The target is an HPt (histidine phosphotransfer) domain-containing protein from Gammaproteobacteria. The site considered here is a largely helical surface that mixes hydrophobic and polar side chains with several glycines and an adjoining loop.

Target sequence: MKTQICDPTILNLQILADIYGDESSETIVAALSGFYQAAKPYITALQQSFLEQDLSALSTVAHSLNGICGLTGVIRLATLCRQLEQAAKAKQKSVVSNLMAELTVHWPVLEKQLNFVLKQYGGADAEGIIC

Starting binder, a 94-residue minibinder: MSEIEELLEELKDLIEGDDVRENFEEILDKFRELFKLIKEENETFTDGLVDFFNNAIDGLERRIKKIEDDEDEIQEFLRKFFYAVYDFIMALIQ

This is the structural model for those sequences.
Amino acid sequence: MKTQICDPTILNLQILADIYGDESSETIVAALSGFYQAAKPYITALQQSFLEQDLSALSTVAHSLNGICGLTGVIRLATLCRQLEQAAKAKQKSVVSNLMAELTVHWPVLEKQLNFVLKQYGGADAEGIIC
Amino acid sequence: MSEIEELLEELKDLIEGDDVRENFEEILDKFRELFKLIKEENETFTDGLVDFFNNAIDGLERRIKKIEDDEDEIQEFLRKFFYAVYDFIMALIQ
């Protein structure tokens, strides 16, 4: 049921529309496509930093990804990034591991919501890229 | 103080000042200059990030041009964008 409705804790389109100045399909597609292109390398870097147990790098990447999230309305991902940054700075390895597990589950859910919104707004090319 | 930090301080002064509508074009130009400079100095600041932030600036421009009478609303949008950018950049350059 909620999977067919945009969940604002995953992706808040009102926050995005407020930042980018309109609710037109062209603006929404550009913003979400830009977010995905910018965020995806940071997700990869987070996963790699965790695999290497480099908590300093993980904290820096999480901080940067949180900044990108603030410009997009991806509230749950932003919360995870903030928590990851704090746990990594505190060197709380088990907390970082749990948060990375949550992020690994959440990221495909966010990708699915992005694809759903982009498809609704006429982003057929983005549909093929996101997956 | 680096050129990046100087631009950030100049942007902060313009955005927190009293004349954001009059200074709007200068503010946008300084943001674009900032992202160009960061990319030149930081290999981790990719073309994708430049595009992302420039697209965000273009959106701010469109929104603010629709806000004809509310300078406080313009200033609040610019503040939100500036401090998100500031936090990101300071983490990048340490």

All structures and binding effects described here are computed, not observed. Each variant is made from the best design so far, called the parent, and compared with it. The starting binder has no reliably modelled position on the target, so its contacts are unknown.

## Variant 1: R63Q

R63Q removes a positive charge from the binder's third helix. The model flags a possible affinity loss. The variant also lacks a dependable pose, so no contact explains the drop.

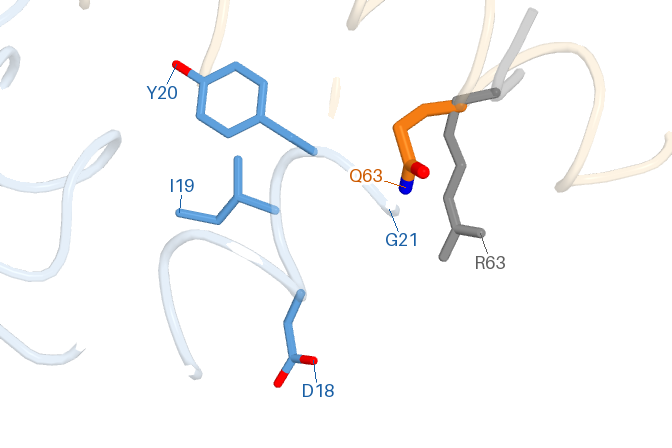
R63Q near target Asp18, Ile19, Tyr20 and Gly21, with the old binder overlaid on the new pose, the old side chain gray, the new one orange and target residues blue. These views use one predicted model apiece and draw its polar contacts as dashes; the text goes by what most predictions agree on, which may be fewer bonds.

## Variant 2: V85T

V85T swaps a methyl group for a hydroxyl in the binder's fourth helix. Per the model, recognition of the target probably stays about the same. The pose remains uncertain, and the edit is not kept.

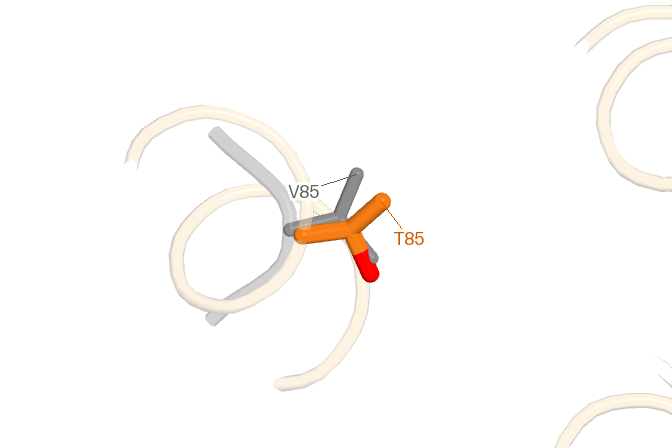
V85T, with no target residue close enough to be drawn.

## Variant 3: A56L and R63Q

A56L enlarges a hydrophobic side chain in the third helix and is paired with R63Q. Here the edits lower predicted binding, again without a settled pose. R63Q is unfavorable alone, so the loss says little about Leu56.

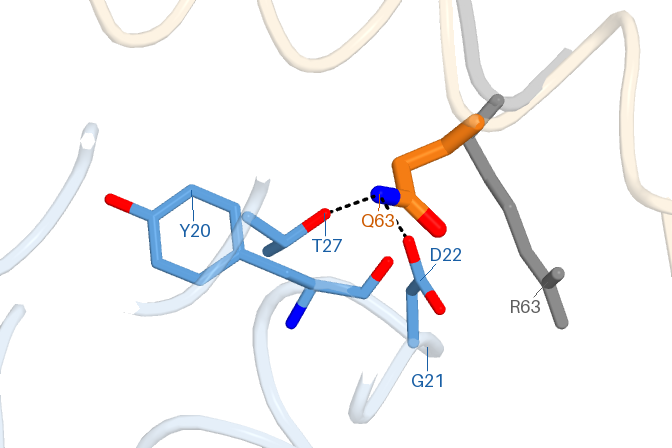
R63Q near target Tyr20, Gly21, Asp22 and Thr27, with the old binder overlaid on the new pose.

## Variant 4: F81V

F81V replaces an aromatic ring in the fourth helix with a small branched side chain. The modelled interaction roughly keeps the parent's strength. With neither binder reliably placed, this reveals little about the ring's role, and the starting design remains the parent.

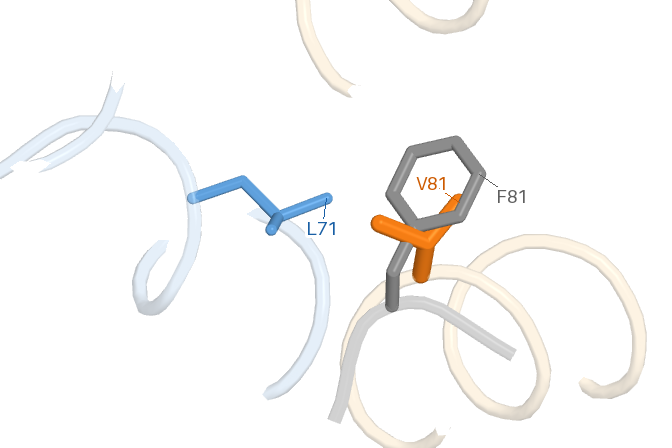
F81V near target Leu71, with the old binder overlaid on the new pose.

## Variant 5: A84N

A84N puts a small polar amide in place of a fourth-helix alanine. For this variant, predicted binding improves, and it becomes the parent.

A credible pose now emerges, with Asn84 resting against target Leu71. The longer side chain may help seat the helix by reaching a surface that alanine covers poorly.

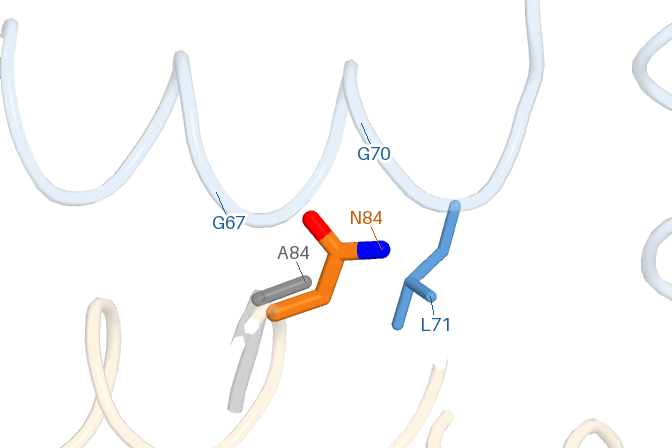
A84N beside target Gly67, Gly70 and Leu71.

## Variant 6: N55I

N55I changes a third-helix asparagine that only grazes target Tyr20, Ala30 and Ala31. Relative to the parent, the edit is predicted to strongly disfavor complex formation.

The pose becomes unreliable. Isoleucine might seem a natural partner for alanines, but its branched, nonpolar shape may fit this spot less well than the amide does.

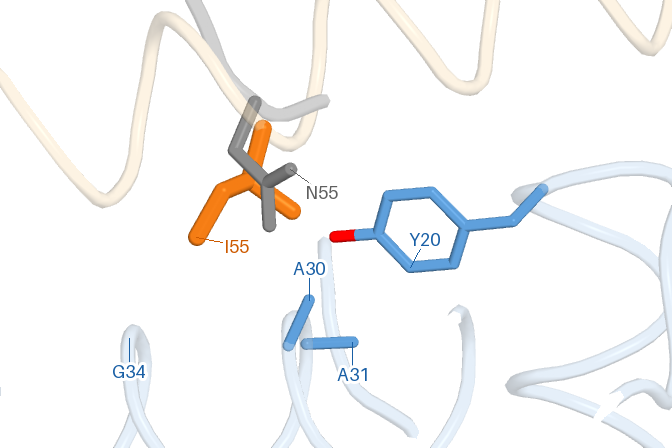
N55I beside target Tyr20, Ala30, Ala31 and Gly34.

## Variant 7: N55I and R63Q

N55I is combined with R63Q, which replaces an arginine that forms a salt bridge with target Asp18. The pair is flagged for a possible affinity loss.

Ile55 lies against target Ala30 and Gln63 against target Gly21, while binder Asn84 gains contact with target Gly70, including a hydrogen bond to its backbone. These gains may not repay the lost charge pair, although the contacts do not explain why the drop is milder than with N55I alone.

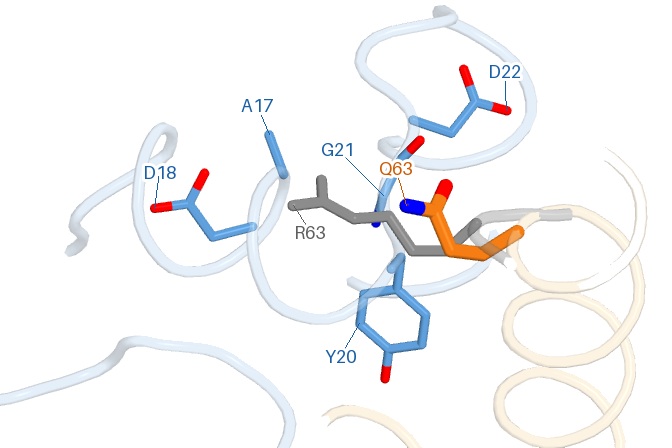
R63Q beside target Ala17, Asp18, Tyr20, Gly21 and Asp22.

## Variant 8: G48A and N55I

G48A adds a methyl group at a third-helix position with no consistent target contact, while N55I again replaces the asparagine near target Tyr20. Per the model, the pair probably impairs recognition severely.

No trustworthy pose remains. N55I alone does much the same, so any effect of Ala48 is hidden.

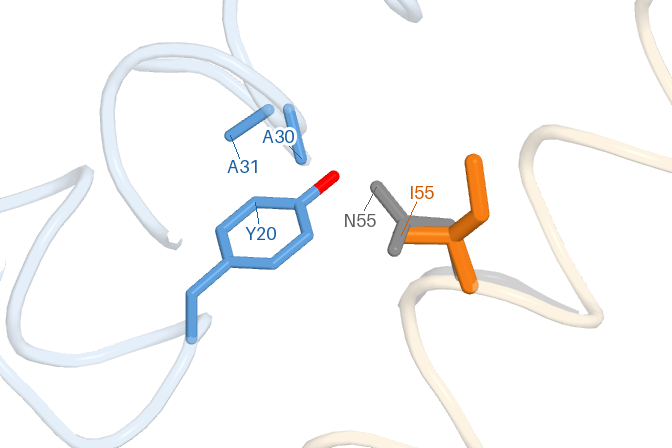
N55I near target Tyr20, Ala30 and Ala31, with the variant overlaid on the earlier design's pose.

## Variant 9: L49W, F52Q and F88Y

L49W, F52Q and F88Y alter three hydrophobic contacts. Binder Leu49 touches target Ala38 and Tyr42; Phe52 covers target Gly34, Phe35, Ala38, Ile68 and Leu71; and Phe88 meets target Tyr42, Ser64 and Ile68. Here the edits lower predicted binding.

The binder shifts. Trp49 and Tyr88 each hydrogen-bond to the backbone of target Gly67, but Gln52 only brushes target Tyr20. Elsewhere, new contacts form while binder Lys66, Phe81 and Asp87 lose theirs. The new arrangement probably cannot make up for the disrupted hydrophobic packing, though no single edit can be blamed.

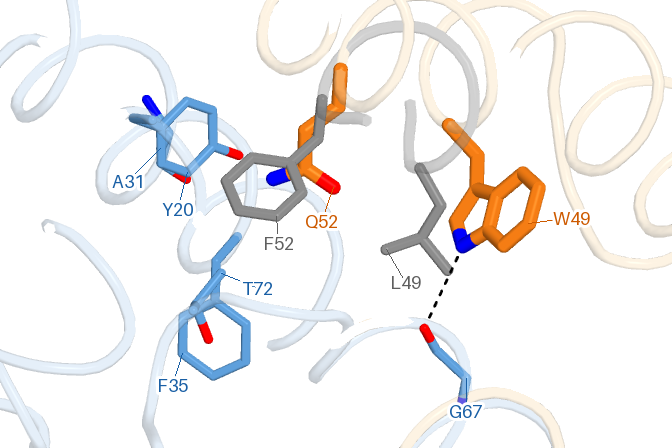
F52Q and L49W near target Tyr20, Ala31, Phe35, Gly67 and Thr72, with the old binder overlaid on the new pose.

## Variant 10: R63N, F77M and F88H

R63N removes the salt bridge to target Asp18, F77M replaces a fourth-helix ring that skims the same aspartate, and F88H changes the ring lying against target Tyr42, Ser64 and Ile68. The modelled interaction loses much of the parent's strength.

The binder can no longer be placed with confidence. Losing both a charge and a nonpolar ring is a plausible cause, but the effects cannot be separated.

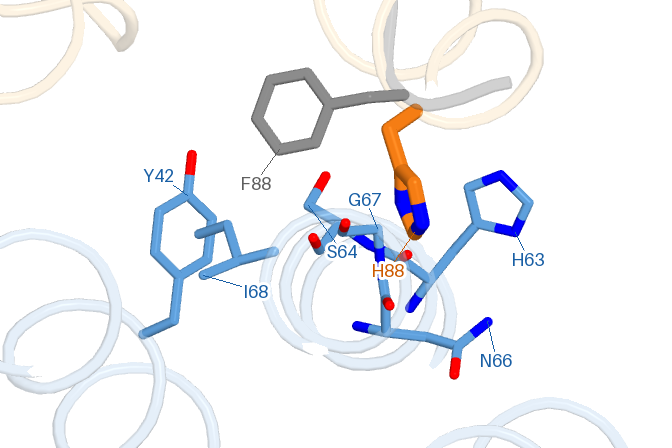
F88H near target Tyr42, His63, Ser64 and Ile68, with the variant overlaid on the earlier design's pose.

## Variant 11: K80E

K80E reverses the charge of a fourth-helix residue with no lasting target contact. For this variant, predicted binding persists essentially unchanged.

Glu80 also stays clear of the target, which probably explains the tolerance, although the backbone of binder Asp87 loses its hydrogen bond to target His63. The edit is not kept.

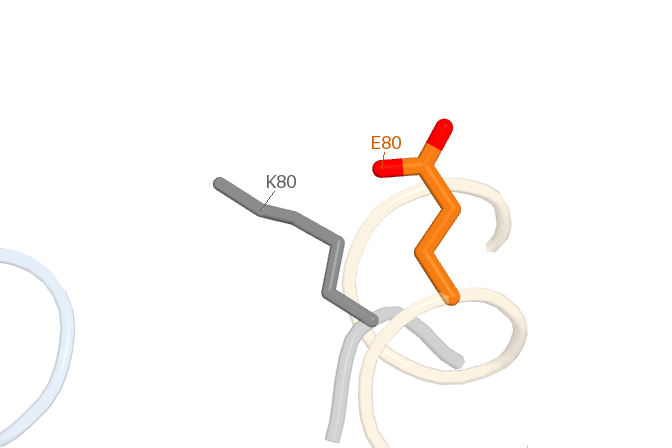
K80E, with no target residue near enough to be shown.

## Variant 12: A56L, N84D and M90E

A56L enlarges a residue touching target Tyr20, N84D adds a charge beside target Leu71, and M90E changes a fourth-helix residue that makes no regular target contact. Relative to the parent, the set is predicted to favor complex formation, and all three edits are carried forward.

Leu56 spans target Tyr20 and Leu71, Asp84 stays against Leu71, and Glu90 remains outside the interface. Binder Phe52 trades target Gly34 for Thr72, and binder Val85 reaches Leu71. Binder Asp87 now hydrogen-bonds to target His63 through its side chain instead of its backbone, while binder Ala91 loses its packing there. Fuller burial of Leu71 may account for the gain, but the credit belongs to the set.

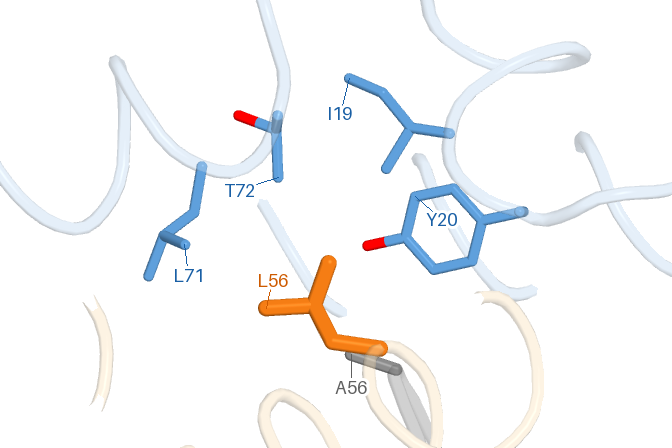
A56L beside target Ile19, Tyr20, Leu71 and Thr72.

## Variant 13: R63Q

R63Q is now applied to a parent whose arginine leans against target Asp18. The model flags a possible large affinity loss.

The pose is no longer dependable. As with the starting binder, glutamine is a poor substitute, perhaps because arginine's reach and positive charge suit the acidic region around target Asp18 and Asp22.

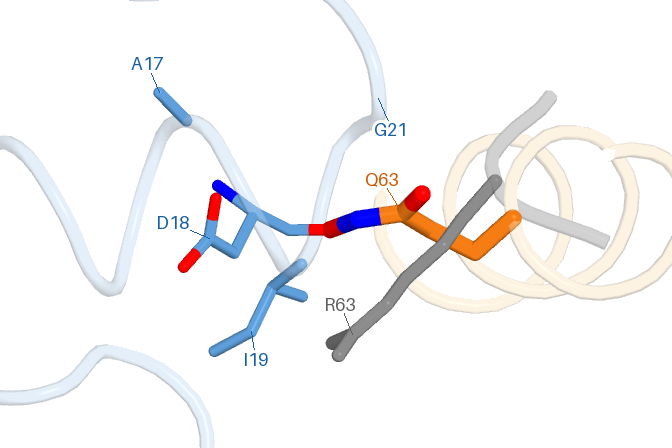
R63Q beside target Ala17, Asp18, Ile19 and Gly21.

## Variant 14: F88V

F88V shrinks the side chain that covers target Ser64 and Ile68. Per the model, it probably impairs recognition.

Val88 makes only slight contact with Ser64. Binder Arg63 gains target Gly21, but binder Phe81 and Val85 lose target Leu71, and Phe52 loses target Thr72. The phenylalanine ring therefore seems both to fill its own patch and to support neighboring contacts.

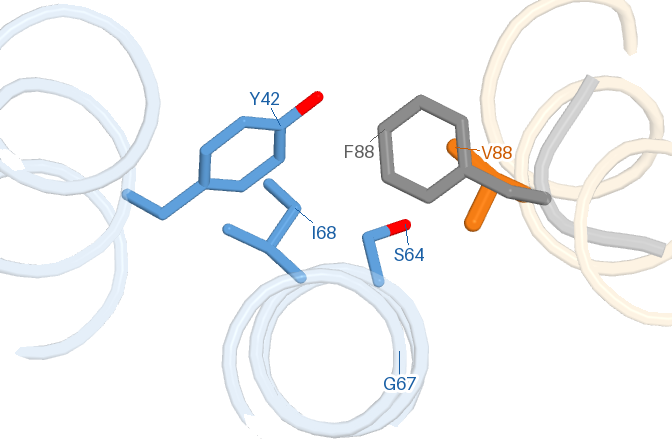
F88V beside target Tyr42, Ser64, Gly67 and Ile68.

## Variant 15: L49V and D84Y

L49V shortens the residue touching target Tyr42, and D84Y puts a large ring in place of the aspartate against target Leu71. Here the edits sharply lower predicted binding.

Val49 still reaches Tyr42, and Tyr84 touches target Gly67 and Leu71. Despite gains elsewhere, binder Phe81 and Val85 lose Leu71, and Phe52 loses target Thr72. The tyrosine may prop the surfaces apart, although the shorter valine could also contribute.

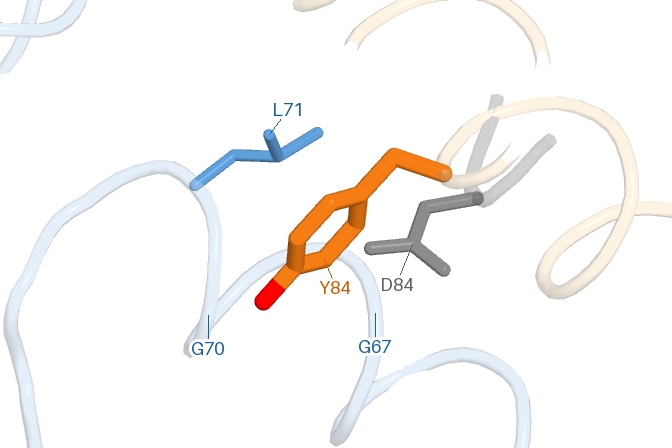
D84Y beside target Gly67, Gly70 and Leu71.

## Variant 16: G48A

G48A is made alone, at a glycine that in this parent just brushes target Ala38. The modelled interaction gains strength, and the variant becomes the parent.

Ala48 nestles against target Gln37. Its methyl group probably fills a small gap, and alanine also favors a helix more than glycine does. Isolating the edit reveals a benefit that could not be seen alongside N55I.

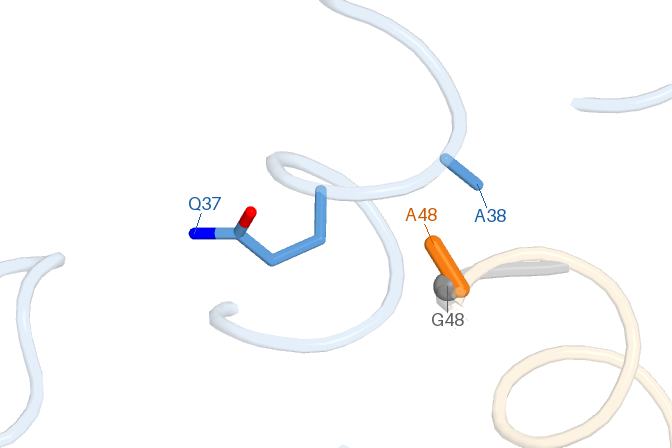
G48A beside target Gln37 and Ala38.

## Variant 17: F77Y and A91G

F77Y adds a hydroxyl to a ring that now has no stable target contact, and A91G trims a fourth-helix residue that lightly touches target His63. For this variant, predicted binding improves, and both edits are kept.

Tyr77 stays away from the target, while Gly91 grazes target Thr60 and His63. Binder Asp87 regains its backbone hydrogen bond to His63, and binder Arg63 loses its packing against target Asp18. Removing the methyl group may let the helix approach His63 more closely, but neither edit is tested alone.

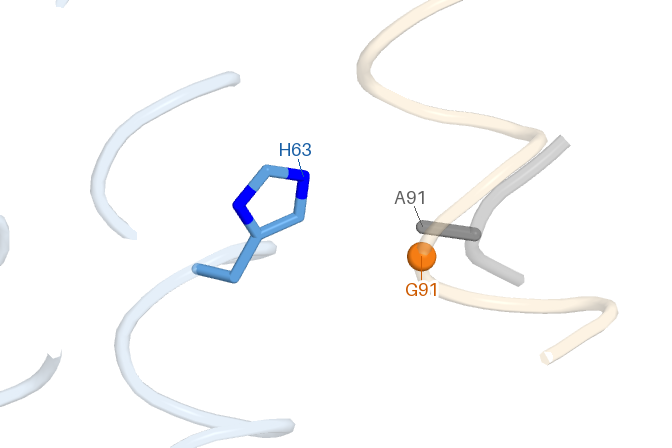
A91G beside target His63.

## Variant 18: N55I

N55I replaces an asparagine that now makes glancing contact with target Tyr20, Ala30 and Gly34. Relative to the parent, it is predicted to strongly disfavor complex formation and is not kept.

Ile55 presses against target Ala30 and Ala31. Binder Leu49 gains target Ala38, Phe52 gains target Gly34, and Arg62 trades packing against target Gly21 for Asp22. These contacts do not explain so large a loss, but every variant containing Ile55 fares worse than its parent, which suggests a poor fit.

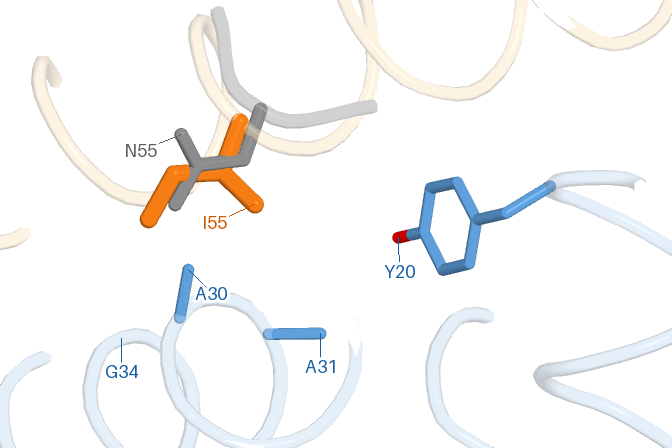
N55I beside target Tyr20, Ala30, Ala31 and Gly34.

## What the target asks of a binder

The best design is variant 17, which differs from the start by G48A, A56L, F77Y, A84D, M90E and A91G. It has a confidently modelled interface and is predicted to bind far better than the starting binder.

Final sequence: MSEIEELLEELKDLIEGDDVRENFEEILDKFRELFKLIKEENETFTDALVDFFNNLIDGLERRIKKIEDDEDEIQEYLRKFFYDVYDFIEGLIQ

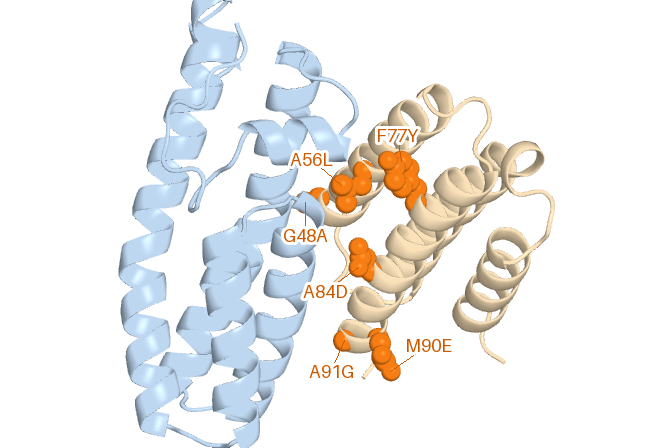
The whole final complex, with the target pale blue, the binder pale orange and the side chains that differ from the start shown as orange spheres.

The predictions favor a hydrophobic center built from the binder's third and fourth helices. Binder Phe52, Phe53, Leu56 and Phe81 gather around target Leu71, with Phe52 also covering target Phe35, Ala38 and Ile68, and Leu56 reaching target Tyr20. Binder Leu49 meets target Tyr42 and Ile68, and a large nonpolar ring at binder position 88 suits target Ser64 and Ile68. Modest side chains are favored nearby: alanine at binder position 48, against target Gln37, and asparagine or aspartate at position 84, against Leu71.

Polar contacts flank this center. Binder Arg62 forms a salt bridge with target Asp22 and hydrogen-bonds to the backbone of target Tyr20, while binder Lys66 bonds to the backbone of target Gly21. Arginine is preferred at binder position 63, where it finally rests against target Ile19 and Gly21. At the other edge, binder Asp87 holds target His63 through both side chain and backbone.

The predictions argue most clearly against isoleucine in place of binder Asn55, glutamine at position 63 and valine at position 88. From combined edits, they also caution against a polar residue at binder position 52, changes to Leu49 and a bulky ring at position 84.